The target is VapC from Actinomycetota, a ribonuclease of a family known for its toxin-antitoxin systems. The site is a mostly helical surface, with hydrophobic side chains flanked by arginines and a lysine.

Target sequence: MIRYLVDSSLWIPILRGDADVKQRLSMLANAPASFVTCGPVQAELAAGRNERNSRAIDAIVRGLPSLALPSADSFIHAGELFAQARAARTPVRGIMDCLTALIAGAHRDVILIHRDKDFDSLGALHDFGAESWR

Starting binder, a 65-residue minibinder: MIVFIKDGKIYVRLGGVILELNKEEYKEFLKIKKEVSKTSSSEEKEERITQRVIMYLVLNYNPPN

Predicted structure:
Amino acid sequence: MIRYLVDSSLWIPILRGDADVKQRLSMLANAPASFVTCGPVQAELAAGRNERNSRAIDAIVRGLPSLALPSADSFIHAGELFAQARAARTPVRGIMDCLTALIAGAHRDVILIHRDKDFDSLGALHDFGAESWR
Amino acid sequence: MIVFIKDGKIYVRLGGVILELNKEEYKEFLKIKKEVSKTSSSEEKEERITQRVIMYLVLNYNPPN
Repeated sequence: MIRYLVDSSLWIPILRGDADVKQRLSMLANAPASFVTCGPVQAELAAGRNERNSRAIDAIVRGLPSLALPSADSFIHAGELFAQARAARTPVRGIMDCLTALIAGAHRDVILIHRDKDFDSLGALHDFGAESWR
Repeated sequence: MIVFIKDGKIYVRLGGVILELNKEEYKEFLKIKKEVSKTSSSEEKEERITQRVIMYLVLNYNPPN
């Protein structure tokens, strides 16, 4: 069974009422699939938590299973991946996406779903299952 | 799965969080619980219910104007 790691680039539009992303994710939620999160996604969502969205945010960040970093060395590897992207002339905006890509790549049954070009750039440099919703 | 009523309000534990459900959300929770029980007899039944309920709650969240 596929485990979908949903990136914040999909959660955030959903929480803002984007009907297309909501409908597409709803179709996956009605299929035999499971959904997971990870520290970087949890952190990005928690940073946007307010009184109005707190229940929805908490359901995601505290309710879904969270994939762990493989090791403390993963922070070093994320920095290296960030530098590799810059050297390849496809710089990414920050290290959080690098951490997310490393976590996704540690699990063969995980597909990262996202709407962020940075993961397309990282896909050329690191082996992880991904599906772009751009 | 932990479900309880306190002061006339319905609460459910979903993974690491306890959330209050309104009447419509509770009806959907019961529907999901029934559907998962029909198709699964595994020890993963609670996790499947949890994820489906969470997805329902999030996908039906309406941001304020």

All structures and binding effects here come from computation, not from experiments. The binder's second helix lies against target W11, L25, F35 and I60, while its third strand passes target R55. Mutations always refer to the binder, and each mutant is compared with the parent sequence, the best design so far.

## Mutant 1

The combination L14E, L19H and V58I is predicted to be harmful. Binder I58 touches more of the hydrophobic patch around target W11, but H19 loses the leucine's contact with target R55. The backbone hydrogen bond from binder G16 to target R62 also disappears. These losses may outweigh the added packing.

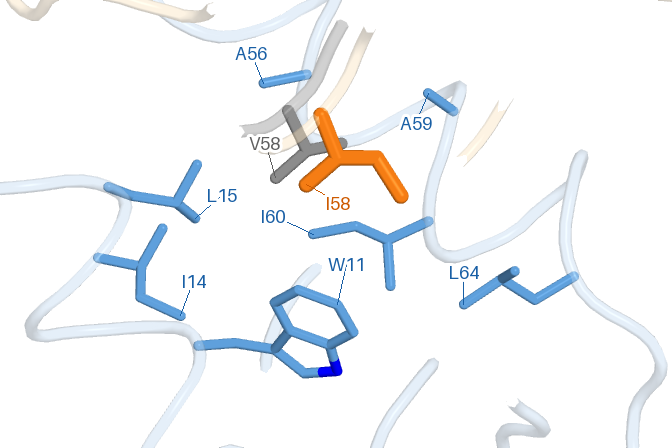
V58I near target W11, I60 and L64, with the old side chain gray, the new one orange and target residues blue. The close-ups each come from a single predicted structure, whose polar contacts are dashed; the description keeps to bonds found in a majority of the models.

## Mutant 2

G16A, E20D and P64S are predicted to be tolerated, leaving the parent in place. Binder positions 16 and 20 bond to target R62 and R55 through their backbones, which the new residues can do too. Serine gives up the proline's contact with target R52 at no apparent cost.

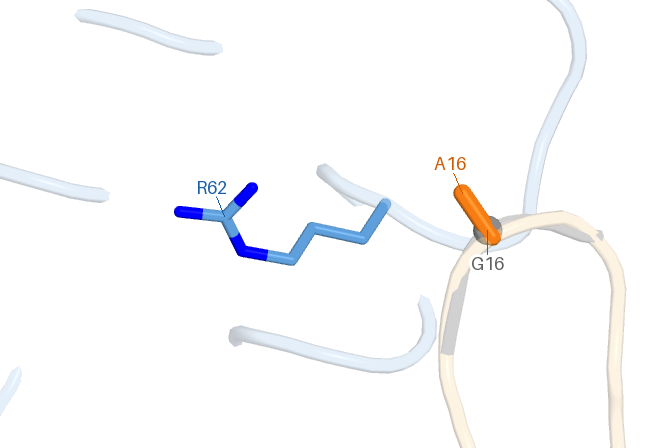
G16A beside target R62.

## Mutant 3

With E20D, L21Q and V58R, the design is far less likely to bind, by the model. No reliable binding arrangement emerges. E20D was tolerated before, and binder L21 only grazes the target, so suspicion falls on V58R, which would bury a charge against target W11 and I60.

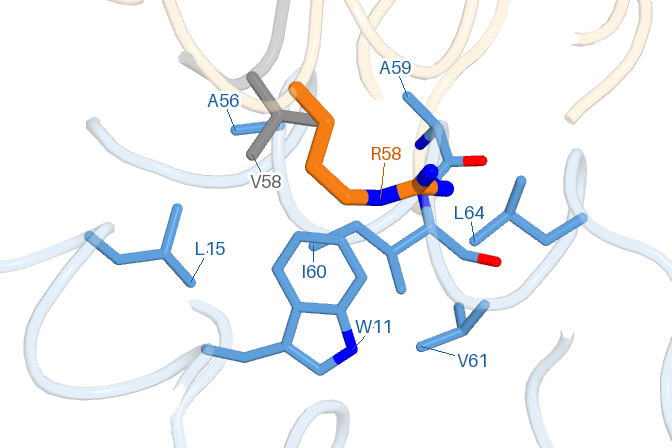
V58R, overlaid on the parent's pose, among target W11, I60 and L64.

## Mutant 4

L14Q with E47V is predicted to weaken binding greatly. Both original residues are peripheral, and binder Q14 even gains a hydrogen bond to the backbone of target G63. However, the binder's G16 bond to target R62 and L19 contact with target R55 vanish, suggesting disturbed strands.

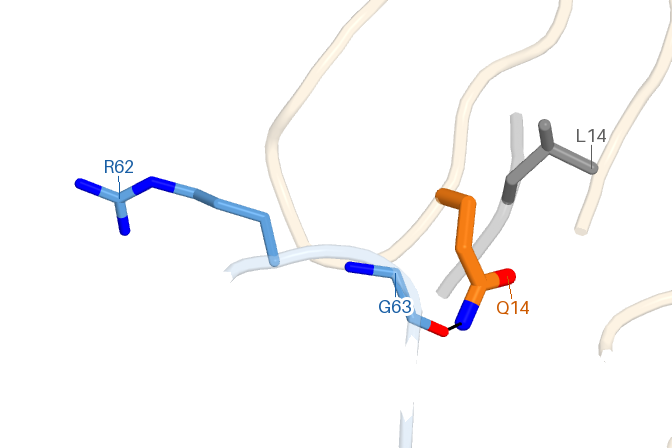
L14Q beside target R62 and G63.

## Mutant 5

The model ranks L14I with L19A level with the parent, which stays. Binder A19 still touches target R55, though not A59, so a large side chain seems unnecessary here. The bond to target R62 goes again, so its loss alone need not be costly.

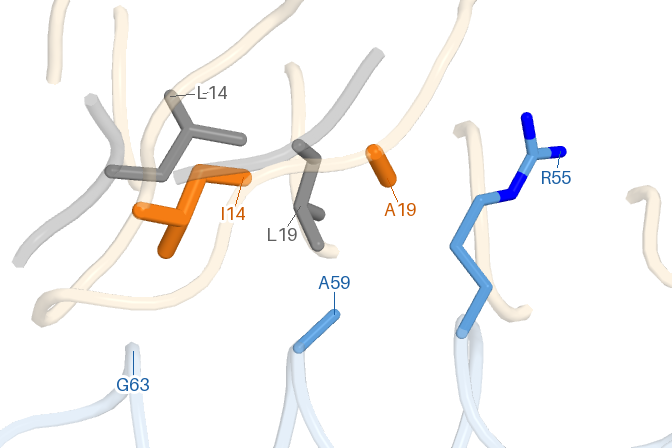
L19A and L14I near target R55, A59 and G63.

## Mutant 6

Together, K33R, S40F and P64N are predicted to be helpful, and this becomes the parent sequence. None of the new residues touches the target consistently, and N64 gives up the proline's contact with target R52. The contacts do not explain the gain.

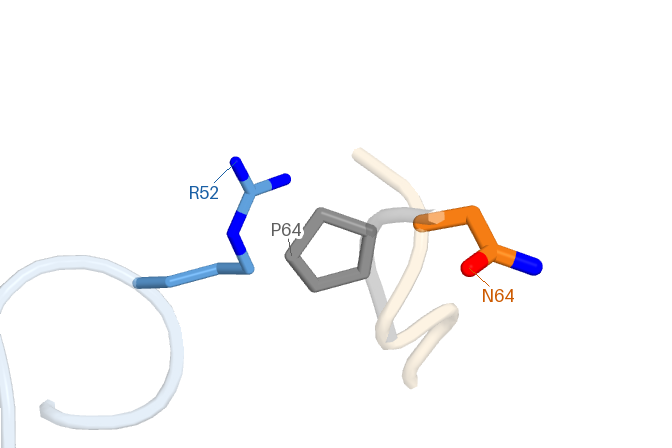
P64N near target R52.

## Mutant 7

E20D, L59F and Y61L are predicted to be very damaging. Binder F59 keeps the leucine's contacts. In contrast, the tyrosine at 61 lay against target L15, R52, N53 and A56, and its replacement reaches only L15. Losing that ring is a plausible cause.

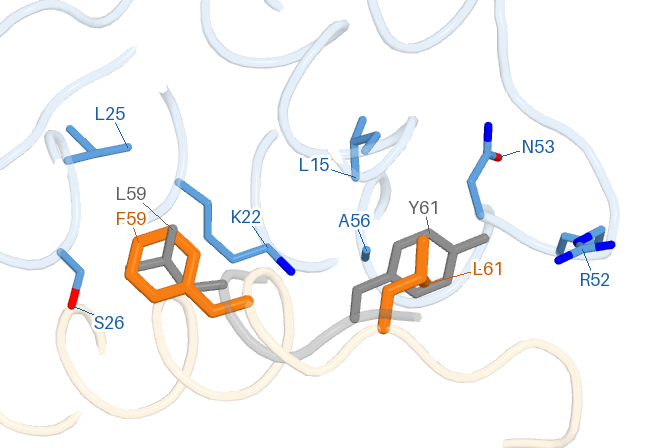
L59F and Y61L near target L15, K22, L25 and R52.

## Mutant 8

The mutant carrying E25D, L57R and L59M ranks far lower. Binder D25 preserves the salt bridge to target R55, and M59 keeps most of the leucine's packing. Binder R57, though, puts a positive charge beside target R55, and repulsion may explain why binder L19 loses its contacts nearby.

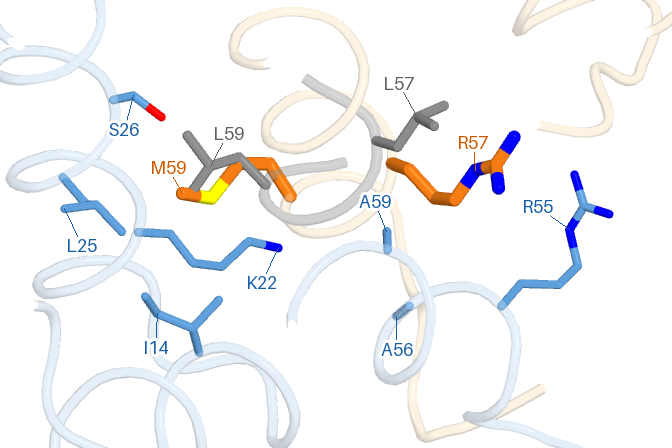
L59M and L57R near target K22, L25 and R55.

## Mutant 9

E20A plus L59I is predicted to be harmless, without displacing the parent. Alanine keeps the backbone bond to target R55. Isoleucine packs less widely than leucine but still covers target L25 and S26 and bonds to K22 through its backbone, which apparently suffices.

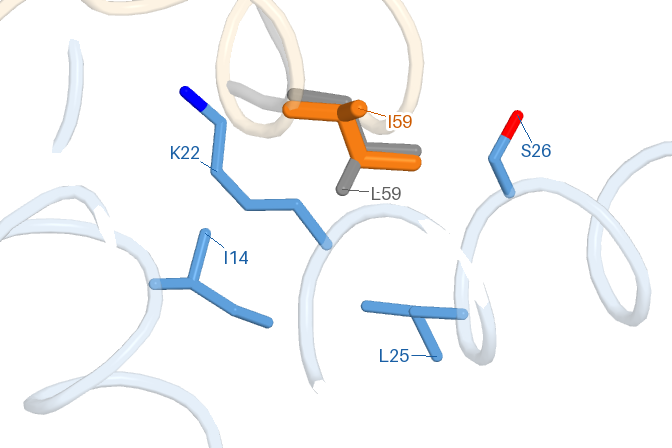
L59I near target I14, K22, L25 and S26.

## Mutant 10

L19F, L21F and L57T are predicted to weaken binding sharply. Binder F19 touches target A59 but not R55, F21 makes no lasting contact, and T57 only skims the surface. The bulky rings may fit poorly, though their effect cannot be separated from the threonine's.

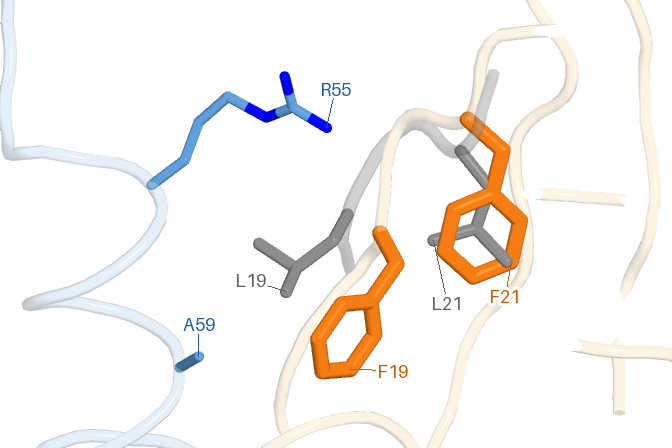
L19F and L21F near target R55 and A59.

## Mutant 11

By the model, G15K with I54F is much less likely to bind. The isoleucine fits against target A59, G63 and L64, whereas phenylalanine loses L64. Lysine finds no partner, and replacing a flexible glycine may strain the binder's loop. Either could be responsible.

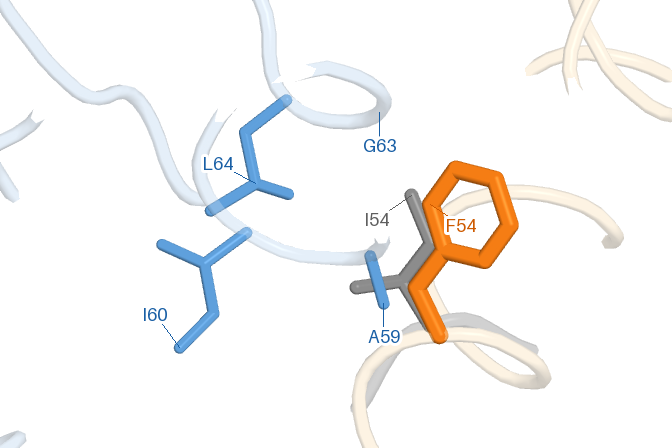
I54F near target A59, G63 and L64.

## Mutant 12

I54W and P63D are predicted to be very harmful. Tryptophan reaches further, to target W11, F35 and I60, while aspartate trades the proline's packing on target R16 and G17 for a backbone bond to L15. Both aromatics at binder position 54 accompany large drops and loss of binder L19's contact with target A59, hinting at crowding despite the tryptophan's extra contacts.

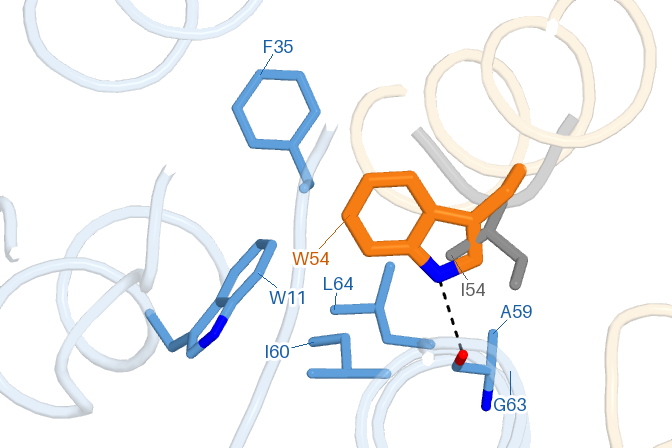
I54W among target W11, F35, A59 and L64.

## Mutant 13

With L14F, L19S and L57R, the design ranks lower. Binder F14 picks up target A59, but S19 hardly reaches the surface. Binder R57 again sits close to target R55, consistent with charge repulsion.

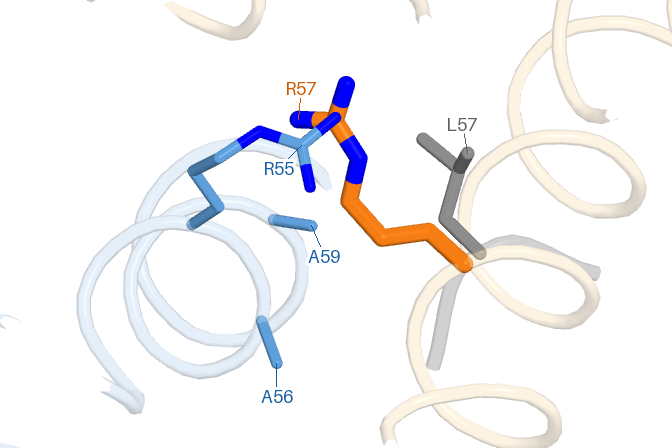
L57R beside target R55, A56 and A59.

## Mutant 14

R48Q and Y61H are predicted to be tolerated, so the parent stands. Glutamine gives up the arginine's packing on target M1 and hydrogen bond to A33. Histidine loses target R52 but keeps L15, N53 and A56, suggesting that a flat, polar ring substitutes for tyrosine better than leucine does.

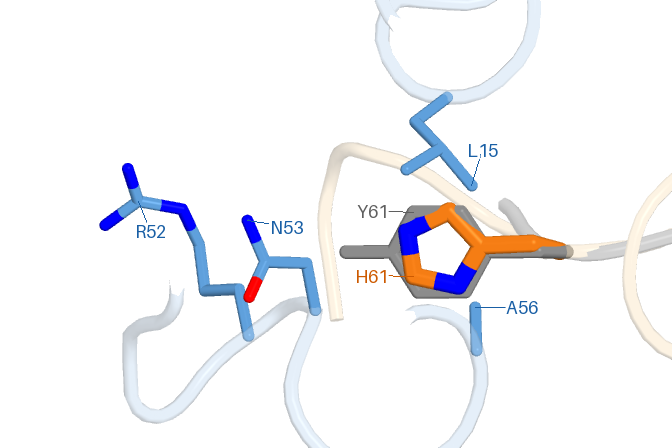
Y61H near target L15, R52, N53 and A56.

## Mutant 15

Pairing R48Q with Q51I is predicted to strengthen binding, and both mutations enter the parent sequence. Binder Q51 hydrogen bonded to the backbone of target F35, whereas isoleucine packs against target F35, L64 and P65, a hydrophobic patch that suits it. Binder Q48 now bonds to target S34, and binder F40 and E47 settle against target M1 and P65. R48Q brought no gain in mutant 14, so Q51I probably matters more, though it is never tested alone.

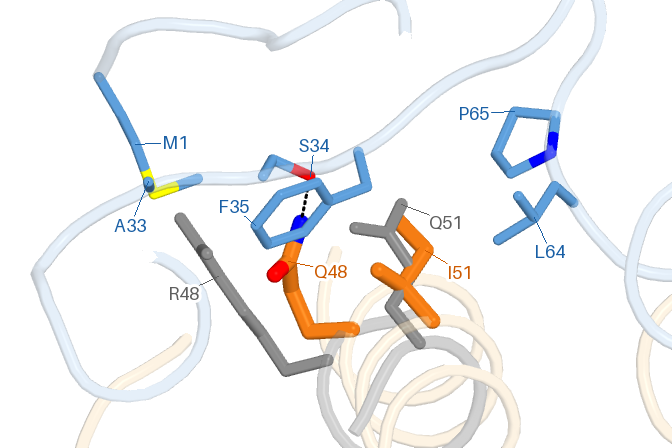
Q51I and R48Q near target S34, F35, L64 and P65.

## Mutant 16

E35R, K45V and Y61H are predicted to be neutral and are not kept. Binder positions 35 and 45 have no stable target contacts before or after. Histidine loses the tyrosine's hydrogen bonds but still rests on target L15 and A56, so ring packing may matter more.

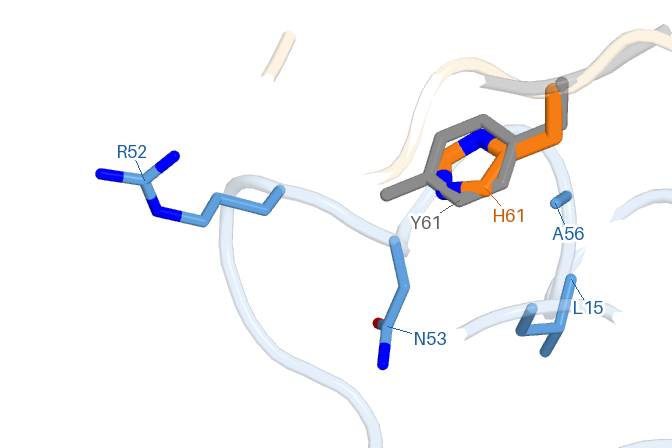
Y61H beside target L15 and A56.

## Mutant 17

The model ranks L19N, E47S and L59Q far lower. The binder shifts, losing its backbone bonds to target R55 and R62. Binder N19 still touches target R55, but S47 loses target P65, and Q59 retains only target K22. A polar amide probably suits target L25 poorly, which could unseat the helix.

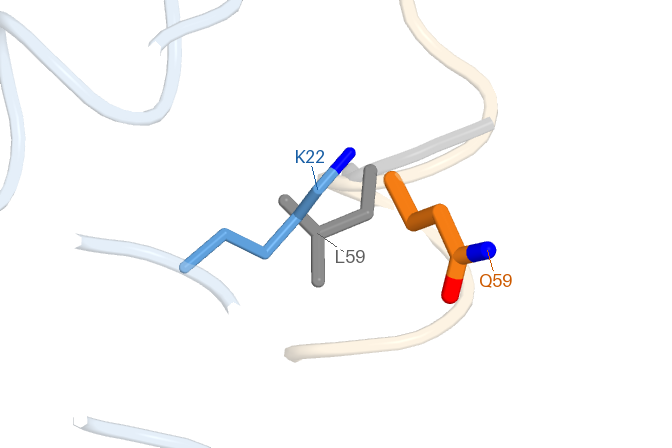
L59Q near target K22, with the parent overlaid on the new pose.

## Mutant 18

G16R with E44N is predicted to be harmless but brings no gain. Binder position 44 stays out of contact. Binder R16 keeps the backbone bond to target R62 and packs against it despite their like charges, perhaps because a loop lets the charged tips reach water.

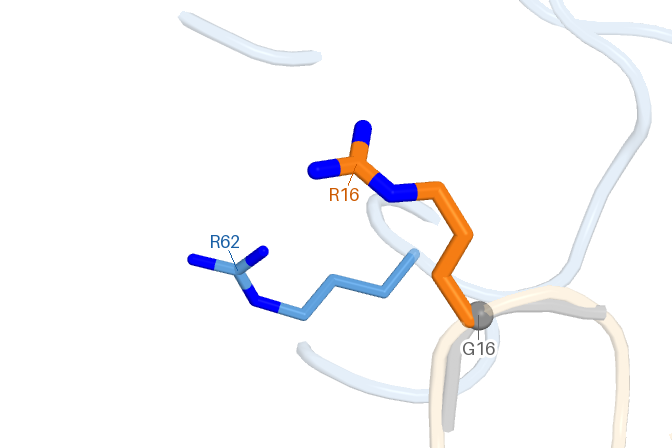
G16R beside target R62.

## What the target favors

The best design is mutant 15, which carries K33R, S40F, R48Q, Q51I and P64N. It ranks above the starting binder, and its interface is predicted with confidence.

Final sequence: MIVFIKDGKIYVRLGGVILELNKEEYKEFLKIRKEVSKTFSSEEKEEQITIRVIMYLVLNYNPNN

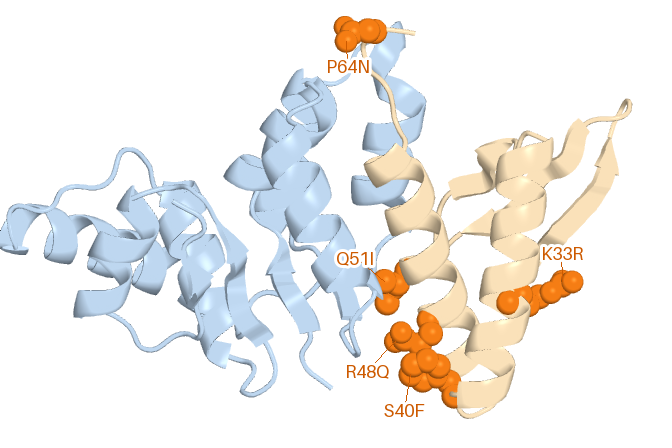
The final complex, with the target pale blue, the binder pale orange and mutated side chains as orange spheres.

The predictions favor a hydrophobic helix face, made of binder I51, I54, M55, V58 and L59, covering target W11, L25, F35, I60 and L64. Moderately sized aliphatic side chains suit it, with leucine or isoleucine at 59. Beyond the helix, they favor a tyrosine or histidine ring at binder position 61 against target L15 and A56, with binder P63 alongside.

At the edge, binder positions 16 and 20 bond through their backbones and accept varied side chains. Binder E25 supplies a negative charge for target R55, and leucine or alanine serves at binder position 19.

Although these mutations all come in combinations, the predictions argue against aromatics at binder position 54, a buried charge at 58, glutamine at 59, leucine at 61, and arginine at 57 beside target R55.